Client: The target is the transglycosylase SLT domain-containing protein from Spartinivicinus marinus, and the starting binder is a nanobody. How does the design sit before anything changes?
Target sequence: MATPCHAEDIPGAYLQVAKKVGVPASVLYAIANQESRWKVPVKHVNVSRPWPWTLNVRGESRRFHTRQAAYQNLLNELKNDPNCSCDVGIMQVNWRWHKYRFRSAWDALDPMKNLVAGATYLKEMHDTTGDWQQAVKKYHSPGKTPKQLKNAAIYLKGFKQQWKKLY
Starting nanobody sequence: QVQLQESGGGLVQPGGSLRLSCAASGRTFSRYDASWFRQAPGKEREFVAVAFWIGGSTFYADSVQGRFTVSRDDAKNTVYLQMNSLKPEDTAVYYCAIGNFGPGEESYDYWGQGTQVTVSS

Structure prediction before any mutation:
Amino acid sequence: MATPCHAEDIPGAYLQVAKKVGVPASVLYAIANQESRWKVPVKHVNVSRPWPWTLNVRGESRRFHTRQAAYQNLLNELKNDPNCSCDVGIMQVNWRWHKYRFRSAWDALDPMKNLVAGATYLKEMHDTTGDWQQAVKKYHSPGKTPKQLKNAAIYLKGFKQQWKKLY
Amino acid sequence: QVQLQESGGGLVQPGGSLRLSCAASGRTFSRYDASWFRQAPGKEREFVAVAFWIGGSTFYADSVQGRFTVSRDDAKNTVYLQMNSLKPEDTAVYYCAIGNFGPGEESYDYWGQGTQVTVSS
């Protein structure tokens, strides 16, 4: 069924990283859109894309026009809690559990480094599950409590909406 | 690996025109935004123009709007900057860049080496 009449093409950076890490590019790009999609804040340009200057702190989504602004906000949170459960960047990589993947908070905001980190984590979830939809669920909510499983199912539904746009 | 090479810079009198080219090798422009930046001596590198890879959209810095035109030829793997009505303040090294995370300078992954444009009597 052709519902969408026009499928979105996958940007080159996502094709590159997906090939390098060994994940499907459509899955990677759909996660990025689920995590950080934003209309580019540029007058008279109607472009939406995963946005690198994005944080989520205790459930609060925060968007910034610049890397420096996002970085300063993240540093302020890390001053109060060095192991902040803060989702960082284009792939919303959680700092508490994944900071070891980066040299610094500044590096965590680098779009390519963040994308590689998220893709690598997705690959790891697939290595343990053998299934890309299960890997997507675990990417967001790896726990096994009823609430965590419900959250994972909600996330997968949103992911599928993004994924459908690529066909 | 993507390598970008700008060309077409030079010396021109005020009011004149130049056309810059940026050719890519190793990877195509077709799935990347293509942008021009410039840096005058002693100043920060600043955005000039972008040709988004999808939808045909372009966007220009206020200082060049109406005078400069960015375009792309994906078949030739080349992006262009047509610069008309040049002013001395347009004097700078012009860089091309490609990426998918912009339009900010911190969001581009591949940069050319630059080409000098000098607008002087």

Consultant: All three of the nanobody's loops take part in the modelled complex. In CDR1, the R31 side chain hydrogen-bonds to the backbone of target I10, Y32 covers target G12 and A13, and D33 forms a salt bridge with target R49. In CDR2, F52 and F59 lie against target valines, while W53 covers D9, I10 and P11. In CDR3, F101 sits among A13, Y14, I90, P111, M112 and L115, and E106 pairs with R67. Residues are numbered straight along each chain, not by an antibody scheme. Both the structures and the verdicts on binding come from computation, not from experiment.

Client: Would it be possible for you to tell me how binding shifts, if at all, with the D109E mutant of this binder?

Consultant: It is predicted to shift upward, so D109E enters the current lead. D109 is a CDR3 residue touching target M112, and E109 keeps that contact. Glutamate has the same charge and a slightly longer side chain, which perhaps suits the spot. The only recorded gain is nearby, where binder F101 now reaches target P52, so the contacts explain the result only thinly.

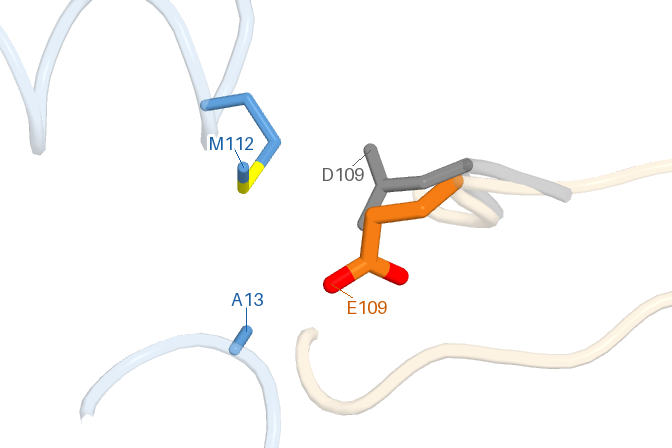
D109E in close-up, with the old side chain gray, the new one orange, and target residues A13 and M112 blue. Here and below, any dashes link polar atoms that lie close in one sampled model; the discussion ignores those that don't recur across predictions.

Client: Could G102V cost the binder some of its grip on the target?

Consultant: Yes, the predicted grip loosens greatly, and the current lead keeps G102. This CDR3 glycine makes only slight contact with target R49 and W51. With V102, the model no longer settles on a reliable placement, so there are no new contacts to read. A likely reason is size: valine adds a side chain where glycine has none.

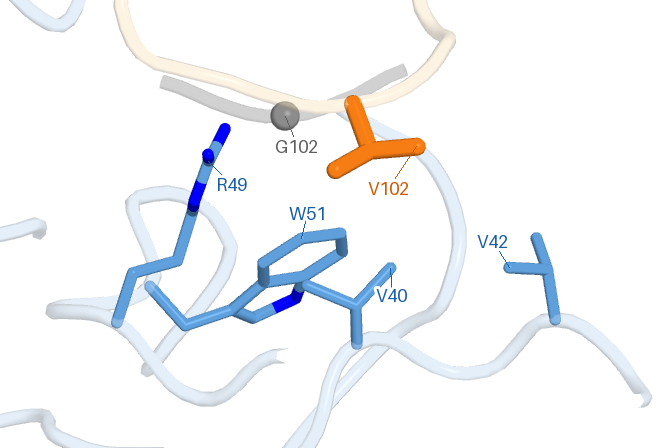
G102V laid onto the earlier design's pose, near target residues V40, V42, R49 and W51.

Client: Does F59V improve complementarity at the interface with the target?

Consultant: Yes, binding is predicted to improve, and F59V joins D109E in the current lead. F59, in CDR2, rests on target V42 and V45. The smaller V59 keeps both and adds K43. Around it, binder F52 gains V42 and S57 gains V45, while F52 loses R49, F101 loses P52 and E106 loses W106. A compact, greasy side chain probably suits these target valines, though the neighbors' changes may matter too.

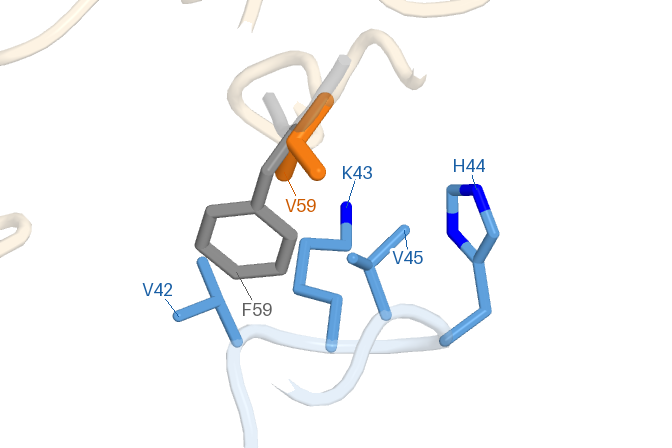
F59V in close-up, with target residues V42, K43, H44 and V45.

Client: How does predicted binding shift, if at all, with the E106V mutant?

Consultant: It shifts sharply downward in the prediction, so E106 stays. In the current lead this CDR3 glutamate lies against target W53 and R67. V106 leaves the model without a trustworthy pose. Valine has no charge to offer the positive R67, which is the likeliest problem.

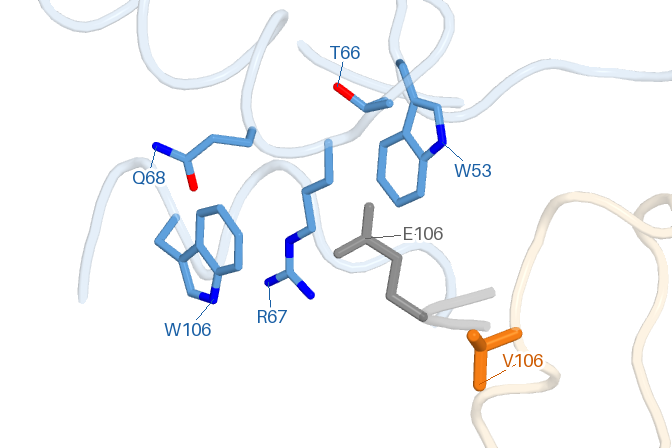
E106V laid onto the earlier design's pose, near target residues W53, R67 and W106.

Client: Could Y32V cost the binder some of its grip?

Consultant: Yes, the grip is predicted to loosen greatly, and the current lead is unchanged. Y32 in CDR1 covers target G12 and A13, and its side chain hydrogen-bonds to their backbone. V32 holds no lasting contact with the target. CDR2 is disturbed as well: F52 and V59 both lose V42. Valine is probably too small to replace what tyrosine covers.

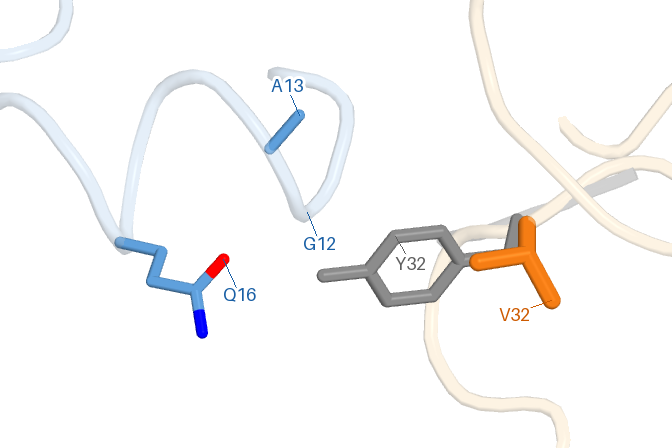
Y32V in close-up, with target residues G12, A13 and Q16.

Client: At the same position, does Y32T improve complementarity with the target?

Consultant: No, binding is predicted to be far worse, so Y32 remains. T32 also loses G12 and A13, and binder W53 lets go of target I10 and P11. Threonine does carry a hydroxyl, but it is small and has no ring, so a polar group alone appears not to be enough here.

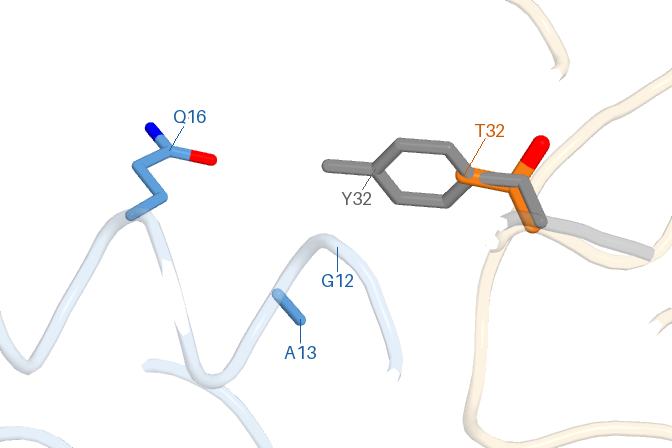
Y32T in close-up, with target residues G12, A13 and Q16.

Client: Turning to CDR3, how does binding shift, if at all, with the N100K mutant?

Consultant: A large downward shift is predicted, and N100 stays in the current lead. Its side chain hydrogen-bonds to the backbone of target G12 and A13, its own backbone bonds to R49, and it also touches P11. With K100, no dependable pose emerges. Lysine is longer and positively charged, and probably cannot stand in for the compact, neutral asparagine.

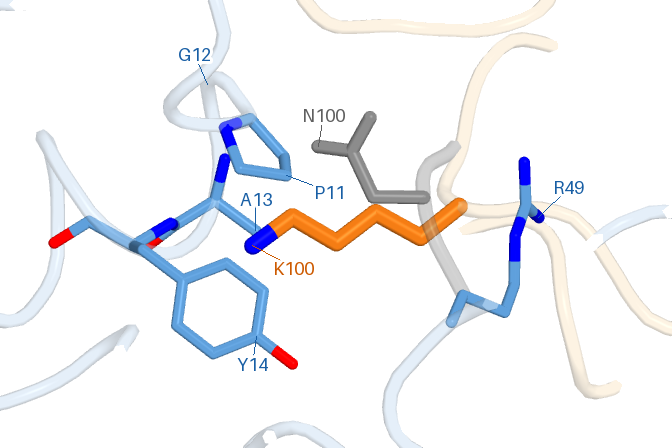
N100K laid onto the earlier design's pose, near target residues P11, G12, A13, Y14 and R49.

Client: Could N100D cost the binder some of its grip?

Consultant: Yes, the predicted grip loosens, though less drastically than with N100K, and the lead stands. D100 is close to asparagine in size and keeps its contacts with P11, G12 and A13. What disappears is the backbone hydrogen bond to target R49, along with V59's contact with V45 and E109's with M112. The added negative charge may be what upsets the fit.

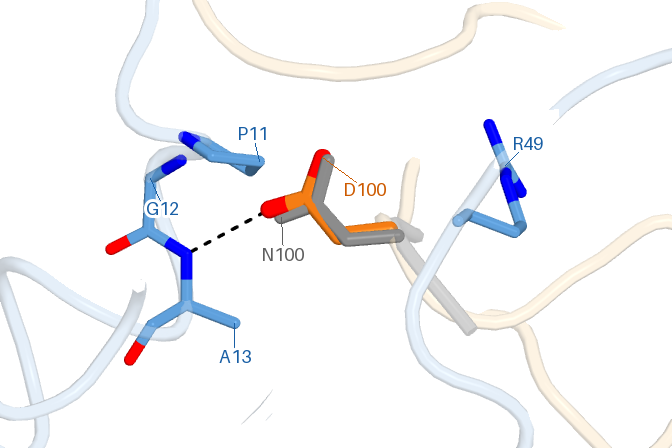
N100D in close-up, with target residues P11, G12, A13 and R49.

Client: Does P103D improve complementarity at the interface?

Consultant: No, binding is predicted to worsen greatly, so P103 is kept. This CDR3 proline lies against target V42 and W51. D103 gives no pose worth reading. Putting a charge where the proline met a largely greasy surface is the probable fault.

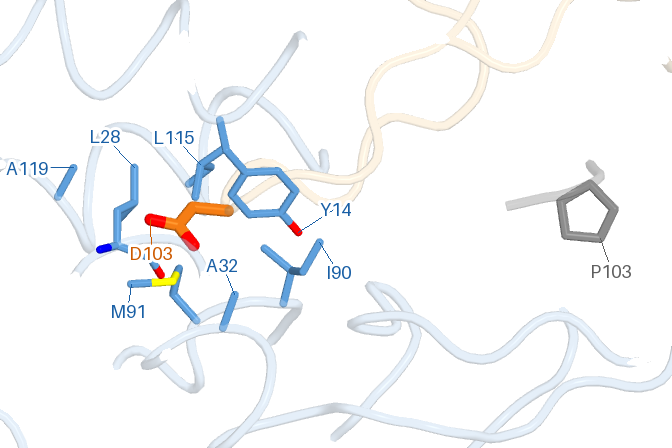
P103D laid onto the earlier design's pose, near target residues including Y14, I90, M91 and L115.

Client: How does binding shift, if at all, with the R31T mutant?

Consultant: It is predicted to shift far downward, and R31 stays. In CDR1, the R31 side chain hydrogen-bonds to the backbone of target I10 and lies along P11 and L15, while its backbone pairs with that of G12. T31 keeps none of this, and the whole binder moves to a different placement. Threonine is likely too short to do arginine's work.

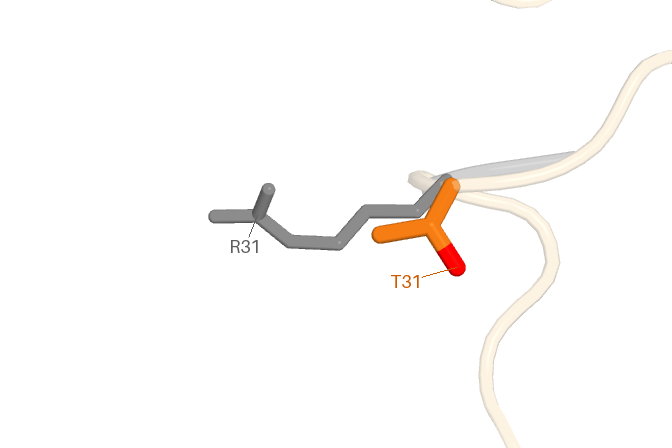
R31T, with the old binder laid onto the new pose; no target residue is close enough to be drawn.

Client: Could E106Y cost the binder some of its grip?

Consultant: Yes, a large loss is predicted, and E106 is retained. Y106 swaps W53 and R67 for target T66, and the binder shifts as a whole. R31 loses its bonds to I10 and G12 in the process. Like valine, tyrosine lacks the negative charge that suits R67, and it is bulkier than glutamate.

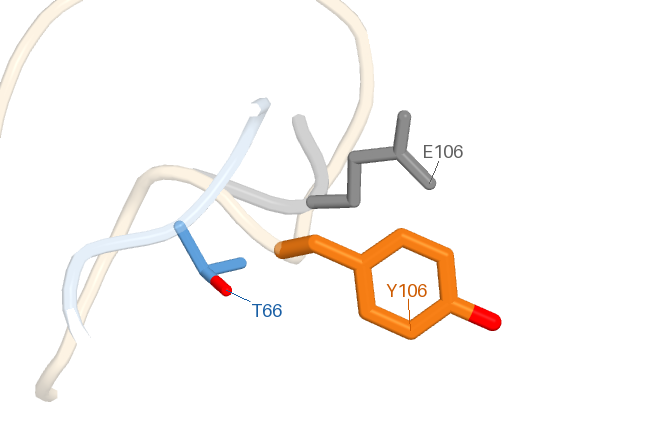
E106Y, with the old binder laid onto the new pose, and target residue T66.

Client: Does Y32F improve complementarity at the interface?

Consultant: No, predicted binding is essentially unchanged, so the current lead keeps Y32. F32 loses the hydrogen bonds to the backbone of target G12 and A13 but still covers both residues. R31 loses its contact with P11. Set beside Y32V and Y32T, this suggests that the aromatic ring matters more than the hydroxyl.

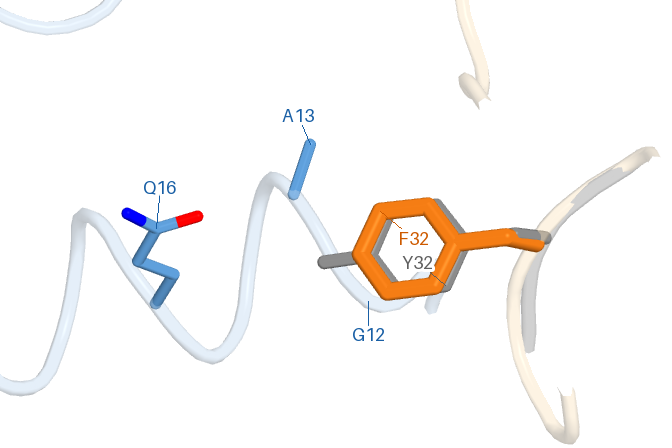
Y32F in close-up, with target residues G12, A13 and Q16.

Client: How does binding shift, if at all, with the Y32Q mutant?

Consultant: It is predicted to shift downward, though not as far as with Y32V or Y32T, and Y32 stays. Q32 has some length and polarity but no ring, and it keeps no stable hold on G12 or A13. Binder Y110 also loses its hydrogen bond to target Q16. This again fits a preference for an aromatic side chain.

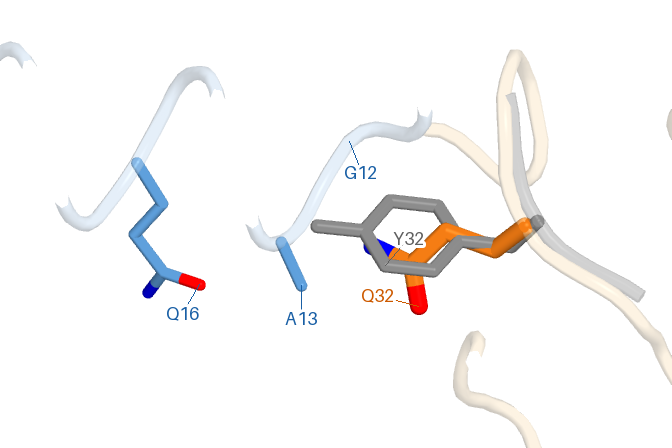
Y32Q in close-up, with target residues G12, A13 and Q16.

Client: Could W53T cost the binder some of its grip?

Consultant: Yes, the grip is predicted to loosen, and W53 remains in the lead. This CDR2 tryptophan spreads over target D9, I10 and P11, and T53 reaches none of them. S57 and V59 also lose V45. Threonine probably offers too little surface to replace the large aromatic side chain.

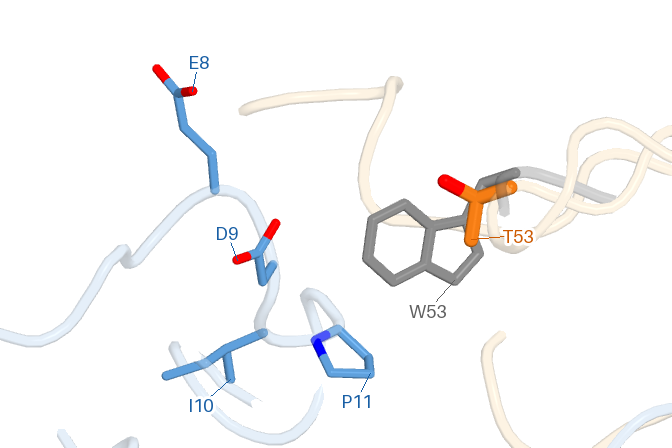
W53T in close-up, with target residues E8, D9, I10 and P11.

Client: Does R27L improve complementarity at the interface?

Consultant: Yes, binding is predicted to improve, and R27L joins the current lead. The contacts don't explain why. R27 in CDR1 touches target Q16, whereas L27 has no lasting contact, and R31 loses P11. The gain is best treated as an unexplained prediction.

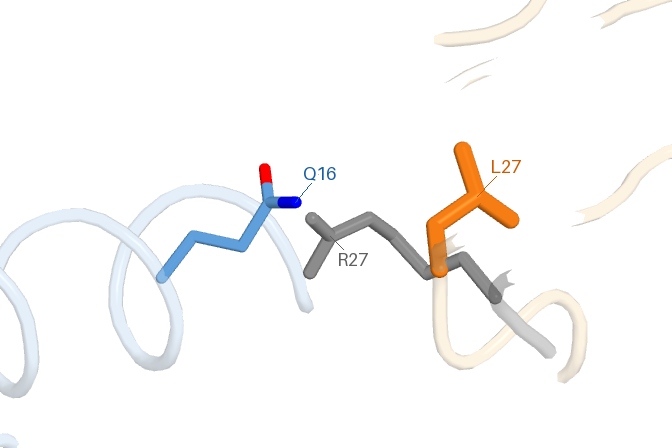
R27L in close-up, with target residue Q16.

Client: How does binding shift, if at all, with the S107V mutant?

Consultant: A steep downward shift is predicted, so S107 stays. This CDR3 serine only grazes target P52 and W53. V107 grazes H65 instead, in a complex that has moved. F101 gains P52, but G102 loses its backbone hydrogen bond to R49. Valine's bulkier, greasier side chain may not be accommodated here, though so slight a contact leaves the cause uncertain.

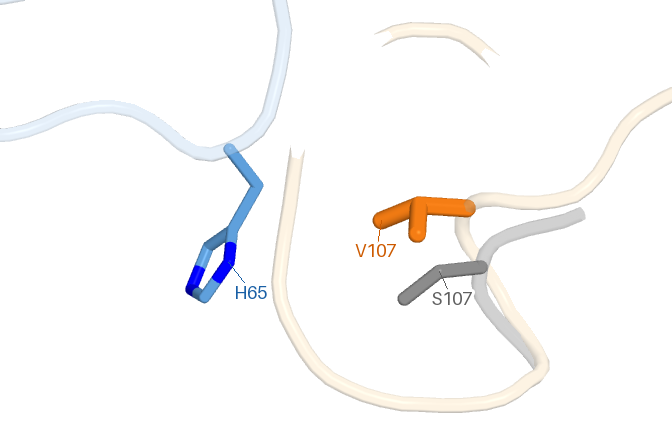
S107V, with the old binder laid onto the new pose, and target residue H65.

Client: Could F101M cost the binder some of its grip?

Consultant: Yes, a looser grip is predicted, and F101 is kept. F101 touches target A13, Y14, I90, P111, M112 and L115. M101 holds on to Y14, I90 and P111 but loses the other three. Methionine is greasy too, so the missing aromatic ring is the likely difference.

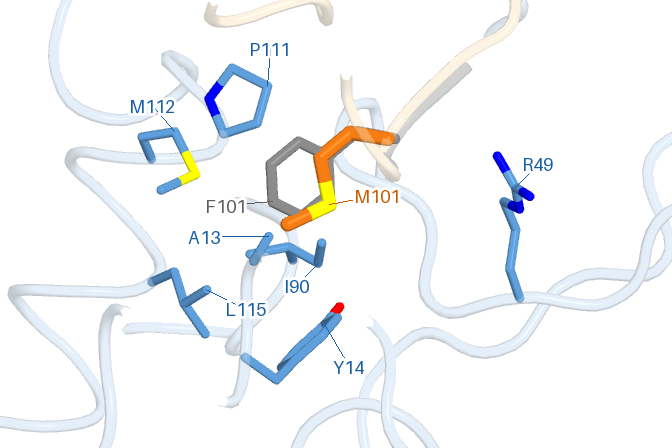
F101M in close-up, with target residues including A13, Y14, I90, P111, M112 and L115.

Client: Does E106D improve complementarity at the interface?

Consultant: No, binding is predicted to stay about the same, so the lead keeps E106. D106 still meets target R67 and also touches W53. Aspartate is shorter but carries the same negative charge, which probably explains why it is tolerated where valine and tyrosine are not.

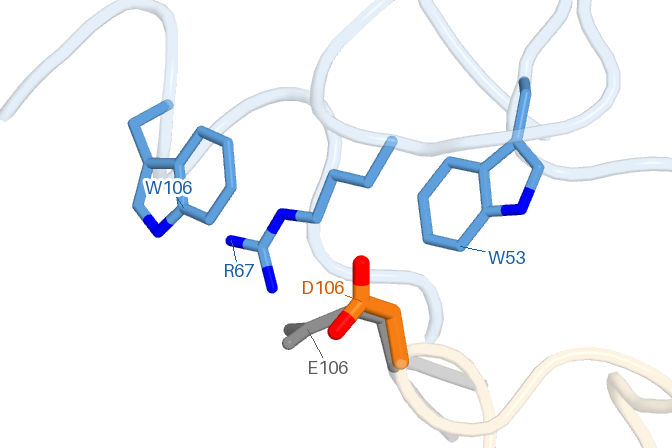
E106D in close-up, with target residues W53, R67 and W106.

Client: Which design comes out best overall, and how does it sit?

Consultant: The best is the starting nanobody with D109E, F59V and R27L, and it is predicted to bind far better than the start. R31, Y32 and N100 hold the target's stretch from I10 to A13, W53 covers D9 to P11, and F101 keeps its greasy surroundings. V59 lies on V42, K43 and V45, E109 touches M112, and D33 still pairs with R49.
Final nanobody sequence: QVQLQESGGGLVQPGGSLRLSCAASGLTFSRYDASWFRQAPGKEREFVAVAFWIGGSTVYADSVQGRFTVSRDDAKNTVYLQMNSLKPEDTAVYYCAIGNFGPGEESYEYWGQGTQVTVSS

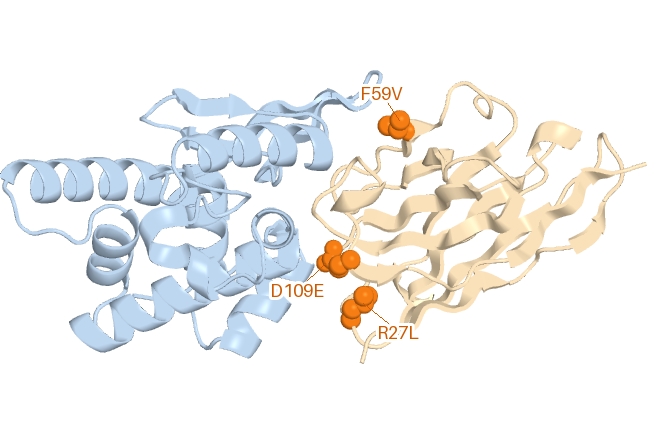
The whole final complex, with the target pale blue, the binder pale orange, and the side chains that differ from the start shown as orange spheres.

Client: What does this target want from a binder?

Consultant: The predictions favor an aromatic side chain at binder position 32, over target G12 and A13. Phenylalanine does as well as tyrosine there, while valine, threonine and glutamine all fall short. They also favor large aromatics at 53, against D9, I10 and P11, and at 101, among A13, Y14, I90, P111, M112 and L115, though each was tested with only one replacement.

Position 31 favors arginine over threonine, and position 100 favors neutral asparagine over either charged substitute. Position 106 needs a negative charge facing R67, and either acid serves. Valine is preferred to phenylalanine at 59, beside V42 and V45, and glutamate to aspartate at 109, near M112.

What to avoid is a charge at 103, where proline meets V42 and W51, and valine at 102 or 107. Leucine at 27 is favored without a clear reason, and the D33 pairing with R49 was never tested by mutation. All of this remains a computed picture, and whether any of these designs really binds is unknown.